Interviewer: The target is a DUF1828 domain-containing protein from Companilactobacillus mishanensis.

Target sequence: MDEPEYLVFPFEIKDFGKIKMRLIRNKGMVTLSDEGKVQMYVKNNDISQSVISHFLEKYKVKQHGKELFVIVPENELKMAKDRLLQAILGILVN

Starting nanobody, numbered sequentially: EVQLVESGGGLVQAGGSLRLSCVASGIDISGDLMAWYRQPPGNERDWVATITDDIPIYADSVKGRFTVSRDNAKNTLYLQMNSLEPEDTATYYCWDNIDEIWGQGTLVTVSS

Structure prediction before any mutation:
Amino acid sequence: MDEPEYLVFPFEIKDFGKIKMRLIRNKGMVTLSDEGKVQMYVKNNDISQSVISHFLEKYKVKQHGKELFVIVPENELKMAKDRLLQAILGILVN
Amino acid sequence: EVQLVESGGGLVQAGGSLRLSCVASGIDISGDLMAWYRQPPGNERDWVATITDDIPIYADSVKGRFTVSRDNAKNTLYLQMNSLEPEDTATYYCWDNIDEIWGQGTLVTVSS
């Protein structure tokens, strides 16, 4: 099966849709990624990059291009998804 | 064992108020993203409110009427529901993001 693995959160934000995180497992590490969806929303809604930087720093979330992500050991997955989710919500609702 | 237990539901007249509680055991909910959901009879589960470390967030249908809060010392999430309407009739569930667990639900019935 080549189907990508996602975490889907059980709520929907107006004008954004459901929050999903791509989950990638590699050599005992996991990556959770928004696949650039937050930055797309930011562009369409004129949200300041300083707001984004604030929440990325607070929740220890990395950025590459448009992609927001965390990389952690597999045993830290539960905490990492919570950090990324809170960062995303902070950006979307601010 | 990790568990979320809701309470405080019941029958209330339209315009009334109820306060729901969700007591967590087996985990510390301080700083966790947690949420309230509701499932009206015969319908899908709908999001109601979320609490983060920073701010509460509400669905449009409850904004201004419902308040989510957390008491870390009691390891308890609350939902204060004011100005209740018959459309608020549902089973209310709490949810914790970290462990991805749901409570058993508490029934709220709002009569006209």

Designer: All structures and binding effects here are computed predictions, not measurements.

Interviewer: The first candidate combines Leu33Ile, Thr50Glu and Ile55Arg. Leu33, in CDR1, hydrogen-bonds through its backbone to target Asp82 and rests against Leu85, Gln86 and Leu89. In CDR2, Thr50 and Ile55 graze target Leu89 and Val93. Is predicted binding worse?

Designer: Yes, far worse, with no reliable pose. New charges beside a hydrophobic surface may be responsible, though the replacements aren't separated.

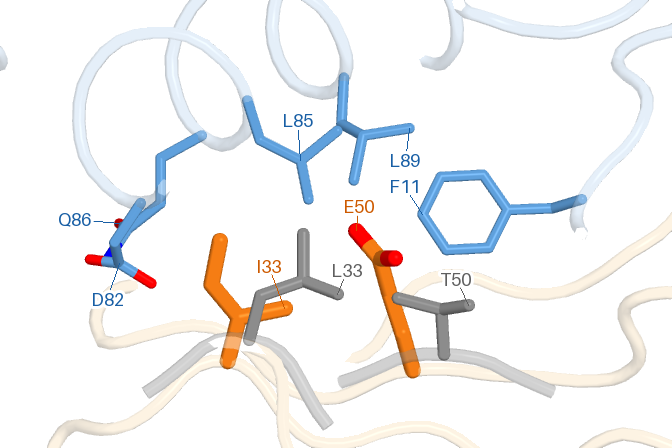
Leu33Ile and Thr50Glu near target Phe11, Leu85 and Leu89, with old side chains gray, new ones orange and target residues blue. These views use one predicted model apiece and draw its polar contacts as dashes; the text goes by what most predictions agree on, which may be fewer bonds.

Interviewer: Next is Asp99Arg in CDR3, where the aspartate forms a salt bridge with target Lys78. True or false: predicted binding is less tight.

Designer: True, much less, and the placement is uncertain. Arginine probably turns attraction to that lysine into repulsion.

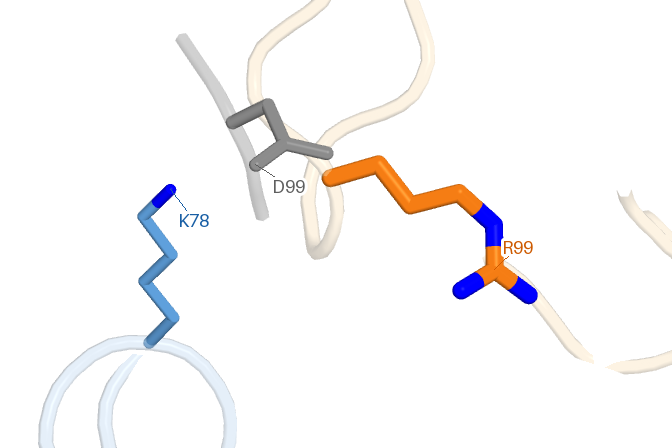
Asp99Arg beside target Lys78.

Interviewer: Asp32, in CDR1, sits near the like-charged target Asp82. Asn97, in CDR3, touches target Phe9 and Leu85 and hydrogen-bonds to Lys81 and Asp82. Assess whether Asp32Lys with Asn97His damages predicted binding.

Designer: It does, severely, leaving no trustworthy pose. Histidine may not fit where asparagine makes such varied contacts.

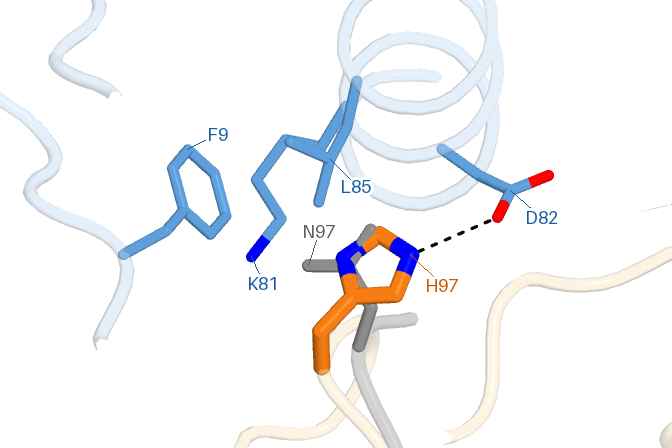
Asn97His among target Phe9, Lys81, Asp82 and Leu85.

Interviewer: Asp54 in CDR2 and Glu100 in CDR3 form salt bridges with target Lys58 and Lys81, respectively. Is Asp54Pro with Glu100Tyr predicted to bind worse?

Designer: Yes, far worse, without a credible pose. Both charges disappear, and proline could also distort the loop.

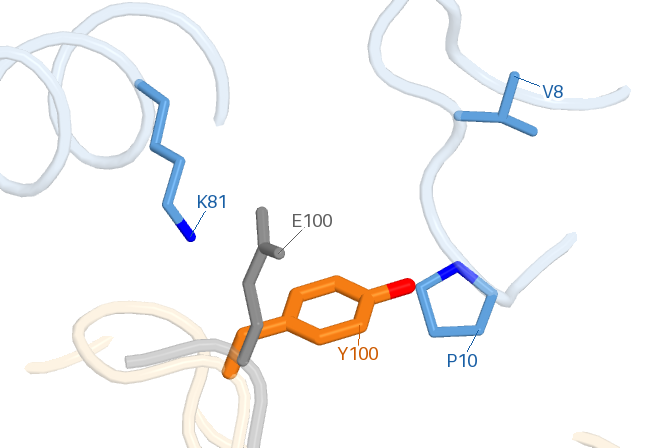
Glu100Tyr near target Val8, Pro10 and Lys81.

Interviewer: Ile57 in CDR2 lies against target Leu89 and Val93, and Trp95 in CDR3 against target Pro10. True or false: Ile57Val with Trp95Thr binds less tightly in the model.

Designer: True, by a wide margin, and no dependable pose emerges. Both side chains shrink, presumably sacrificing hydrophobic contact.

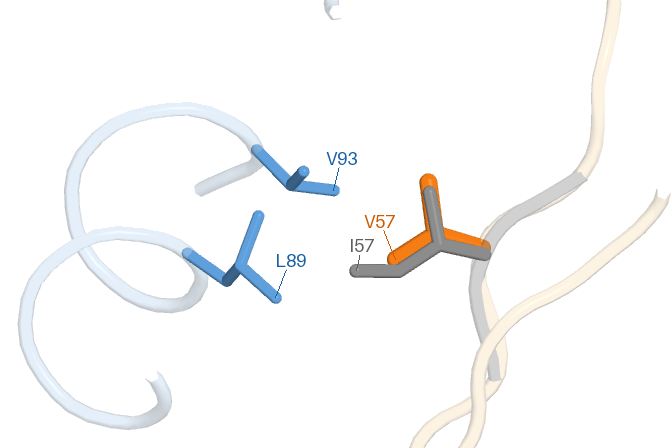
Ile57Val near target Leu89 and Val93, with the variant overlaid on the parent's pose.

Interviewer: Asp53, in CDR2, makes a backbone hydrogen bond to target Gln86. Assess whether Asp53Ile harms predicted binding.

Designer: It doesn't; binding is stable. The bond survives, plausibly because it needs no particular side chain, and binder Asp54 gains contact with target Phe55 and Tyr59. The starting design remains the parent sequence.

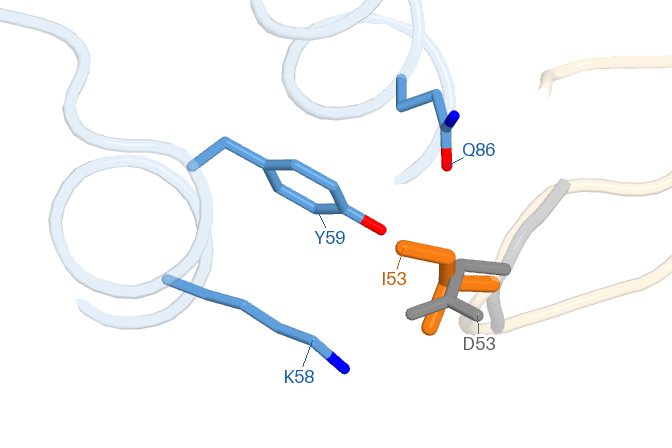
Asp53Ile near target Lys58, Tyr59 and Gln86.

Interviewer: Thr52, in CDR2, touches target Gln86, while Asp54 pairs with target Lys58. Is Thr52Asn with Asp54Ile expected to bind worse?

Designer: Yes, much worse, with no convincing placement. Isoleucine can't form the salt bridge, although the asparagine may also contribute.

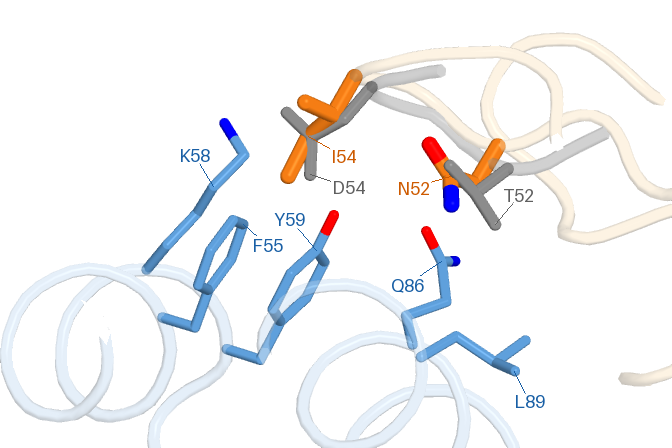
Asp54Ile and Thr52Asn near target Lys58, Tyr59 and Gln86.

Interviewer: Now Leu33Lys with Ile98Asp. Leu33 meets target Leu85 and Leu89; Ile98, in CDR3, touches target Lys78 and Asp82 and bonds through its backbone to Lys81. True or false: predicted binding weakens.

Designer: True, drastically, and the pose is unresolved. Both replacements put charges into packing positions, where shedding water is probably costly.

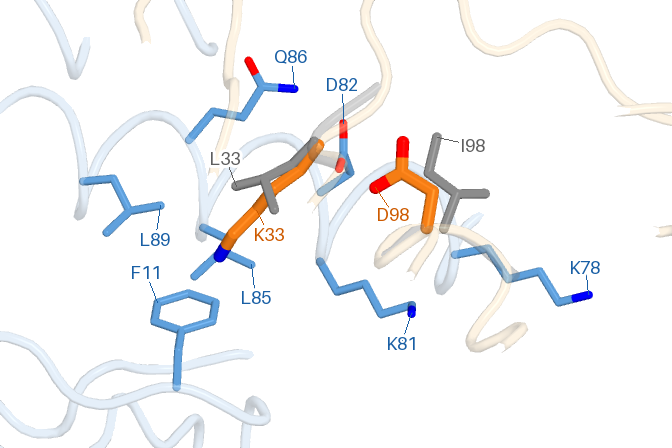
Leu33Lys and Ile98Asp near target Lys78, Asp82 and Leu85, with the variant overlaid on the parent's pose.

Interviewer: Assess whether Asp54Glu with Ile55Phe damages predicted binding. Asp54 pairs with target Lys58, and Ile55 only brushes target Val93.

Designer: It doesn't; binding improves. Glu54 keeps the salt bridge, lies along Lys58 and hydrogen-bonds to target His54. Binder Phe55 covers target Phe55, Gly90 and Val93, although binder Thr52 leaves target Gln86. Longer reach and a broad hydrophobic ring may both help. This becomes the parent sequence.

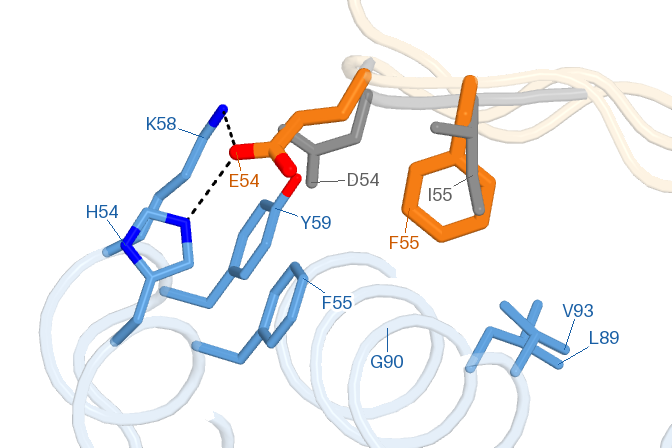
Asp54Glu and Ile55Phe near target His54, Phe55, Lys58, Gly90 and Val93.

Interviewer: In this parent, Ile98 touches target Lys78, Met79 and Asp82, and Glu100 pairs with target Lys81. Is Ile98Val with Glu100Asp predicted to be worse?

Designer: No, it's better, and both carry forward. Val98 keeps isoleucine's contacts, including the backbone bond to Lys81, while Asp100 has no persistent partner. That salt bridge seems dispensable, but the contacts don't explain the gain.

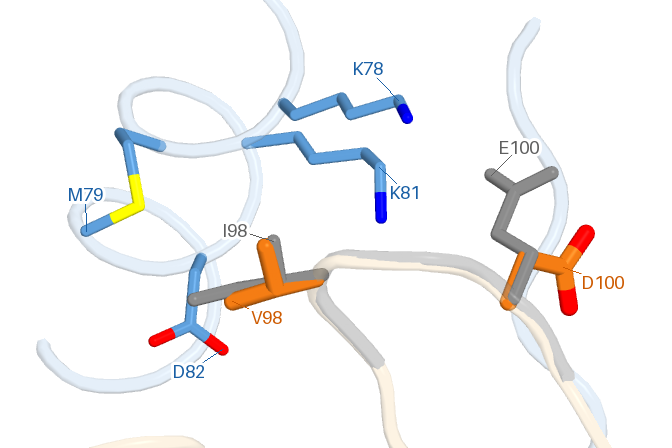
Ile98Val and Glu100Asp near target Lys78, Met79, Lys81 and Asp82.

Interviewer: Leu33 now rests on target Leu85 and Gln86, and Ile57 on target Leu89 and Val93. True or false: Leu33Phe with Ile57Tyr is predicted to bind less tightly.

Designer: True. Yet Phe33 adds target Phe11 and Leu89, Tyr57 keeps its partners, and binder Thr52 regains target Gln86. The rings may crowd the interface; extra contact doesn't guarantee a better fit.

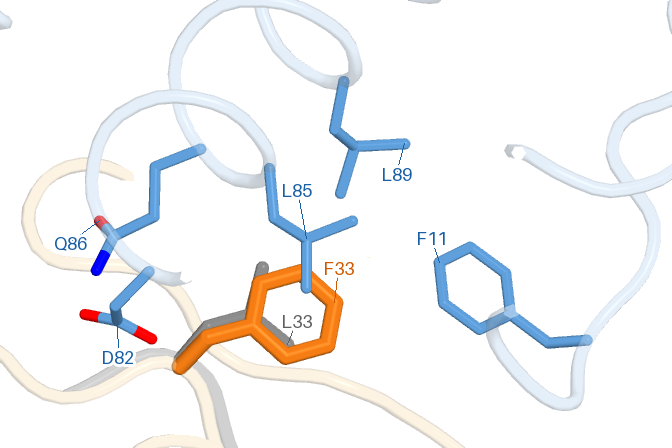
Leu33Phe near target Phe11, Leu85, Gln86 and Leu89.

Interviewer: Assess whether Asp32Lys alone damages predicted binding. The aspartate still sits near target Asp82.

Designer: It doesn't; binding is about level, so the parent stays. Lys32 touches target Met79, and removing the like charge brings no clear benefit. This points toward Asn97His as the trouble in the earlier pairing.

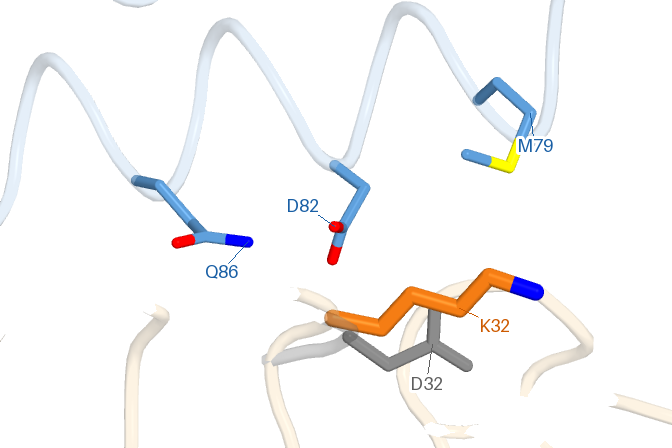
Asp32Lys near target Met79, Asp82 and Gln86.

Interviewer: Next come Gly31Asn, Trp95Thr and Val98Tyr. Gly31, in CDR1, bonds through its backbone to target Gln86; Trp95 covers target Pro10 and Phe11; Val98 meets target Lys78, Met79 and Asp82. Is predicted binding worse?

Designer: Yes, far worse, with no secure pose. Trp95Thr appears in another heavy loss, which suggests the ring matters, but either other replacement could contribute.

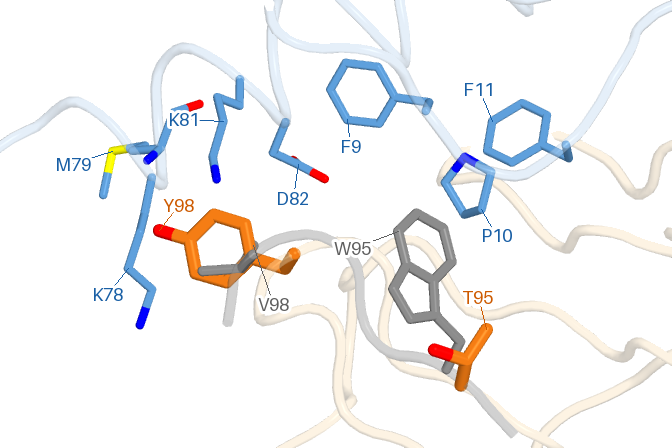
Val98Tyr and Trp95Thr near target Pro10, Phe11, Lys78 and Asp82.

Interviewer: True or false: Asp32Arg, again replacing the acid near target Asp82, loosens predicted binding.

Designer: False; it binds more tightly and becomes the parent sequence. Arg32 only skims target Asp82 and Gln86. Relieving repulsion may help, but lysine does that too, so the contacts leave arginine's advantage unexplained.

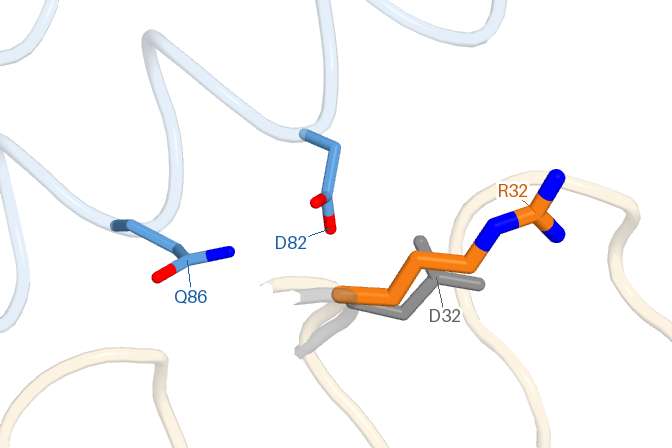
Asp32Arg beside target Asp82 and Gln86.

Interviewer: Leu33 bonds through its backbone to target Asp82, and Glu54 engages target His54, Phe55 and Lys58. Assess whether Leu33Pro with Glu54Asn damages predicted binding.

Designer: It does, badly, and no reliable pose remains. Proline lacks a backbone hydrogen to donate and asparagine lacks the charge; either could account for it.

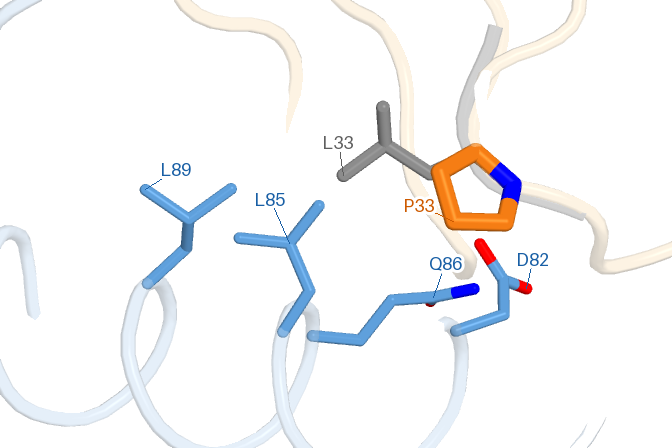
Leu33Pro near target Asp82, Leu85 and Gln86, with the variant overlaid on the parent's pose.

Interviewer: Trp95 rests on target Pro10, and Asp99 pairs with target Lys78. Is Trp95Tyr with Asp99Trp worse in the prediction?

Designer: Yes, far worse. Tyr95 holds no lasting contact, and Trp99 merely leans on Lys78. Hydrogen bonds also vanish from binder Tyr37 to target Pro10, binder Asn97 to target Asp82, and binder Val98 to target Lys81. CDR3 probably sits differently, disturbing its neighbors.

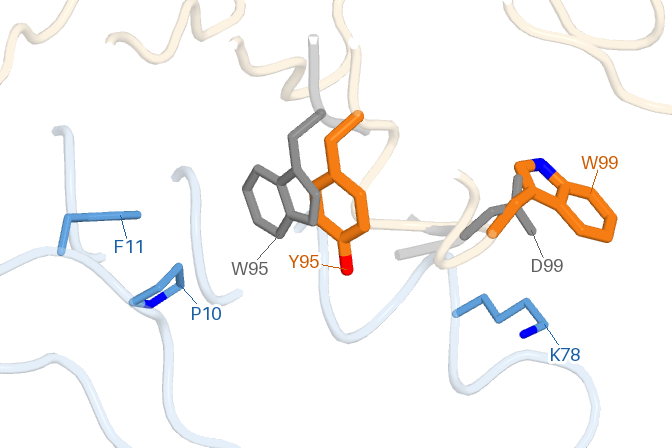
Trp95Tyr and Asp99Trp near target Pro10, Phe11 and Lys78.

Interviewer: Asp53 now pairs with target Lys58 as well as bonding to Gln86, while Ile57 touches target Leu89 and Val93. True or false: Asp53Tyr with Ile57Thr weakens predicted binding.

Designer: True. Tyr53 keeps the backbone bond and lies against target Lys58 and Tyr59, but both binder 53 and Glu54 lose their salt bridges to Lys58. Thr57 also loses Leu89. Either kind of loss could matter.

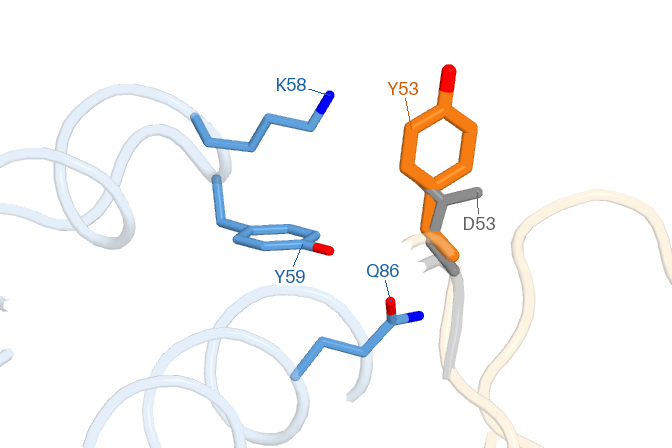
Asp53Tyr near target Lys58, Tyr59 and Gln86.

Interviewer: Consider Leu33Ile, Thr50Ile and Asp99Leu. Leu33 touches target Leu85 and Gln86, Thr50 has no regular partner, and Asp99 pairs with target Lys78. Assess whether these damage predicted binding.

Designer: They don't; binding improves, and all three are kept. Ile33 retains its contacts and also packs against target Asp82, Ile50 reaches target Phe11, and Leu99 just grazes Lys78. Binder Trp95 also meets Phe11, while binder Trp47 and Asp53 gain hydrogen bonds to target Glu12's backbone and Tyr59, respectively. Better hydrophobic cover around Phe11 may outweigh the lost salt bridge, though no replacement is isolated.

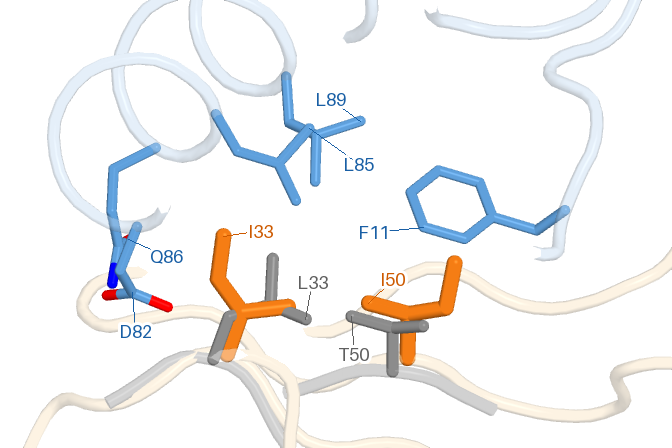
Leu33Ile and Thr50Ile near target Phe11, Asp82, Leu85 and Gln86.

Interviewer: Which design is best overall?

Designer: That last candidate, with a confidently modelled interface and far better predicted binding than the start. It carries Asp32Arg, Leu33Ile, Thr50Ile, Asp54Glu, Ile55Phe, Ile98Val, Asp99Leu and Glu100Asp.

Its sequence: EVQLVESGGGLVQAGGSLRLSCVASGIDISGRIMAWYRQPPGNERDWVAIITDEFPIYADSVKGRFTVSRDNAKNTLYLQMNSLEPEDTATYYCWDNVLDIWGQGTLVTVSS

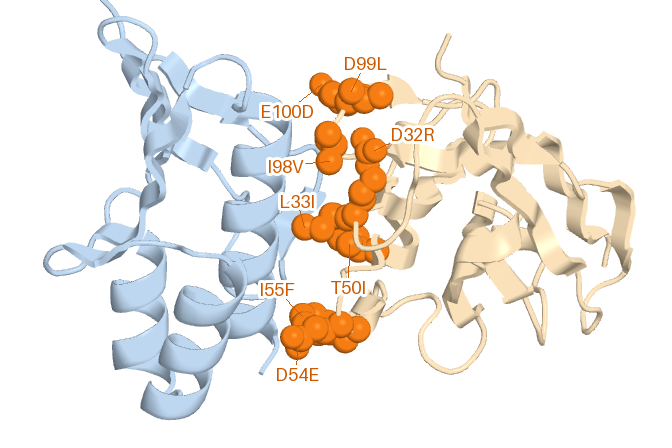
The whole final complex, with the target pale blue, the binder pale orange and side chains that differ from the start as orange spheres.

Interviewer: What does this target want from a binder?

Designer: The predictions favor hydrophobic cover on two areas. Target Pro10 and Phe11 take binder Trp95, Ile50 and the framework aromatics Tyr37, Trp47 and Trp102. The helical surface around target Leu85, Leu89 and Val93 takes aliphatic side chains at binder 33 and 57 and a phenylalanine at 55.

They also favor an acid at binder 54 facing target Lys58, arginine at 32, asparagine at 97 and a compact hydrophobic residue at 98. Backbone hydrogen bonds from binder 31, 33, 53, 97 and 98 to target Lys81, Asp82 and Gln86 are worth preserving, whereas the salt bridges at 99 and 100 appear expendable.

The clearest thing to avoid is arginine at binder 99, facing target Lys78. Charges in packing positions, prolines at 33 or 54, rings at 33 and 57, and smaller residues at 95 also fare poorly in the predictions, though each appears only alongside other replacements.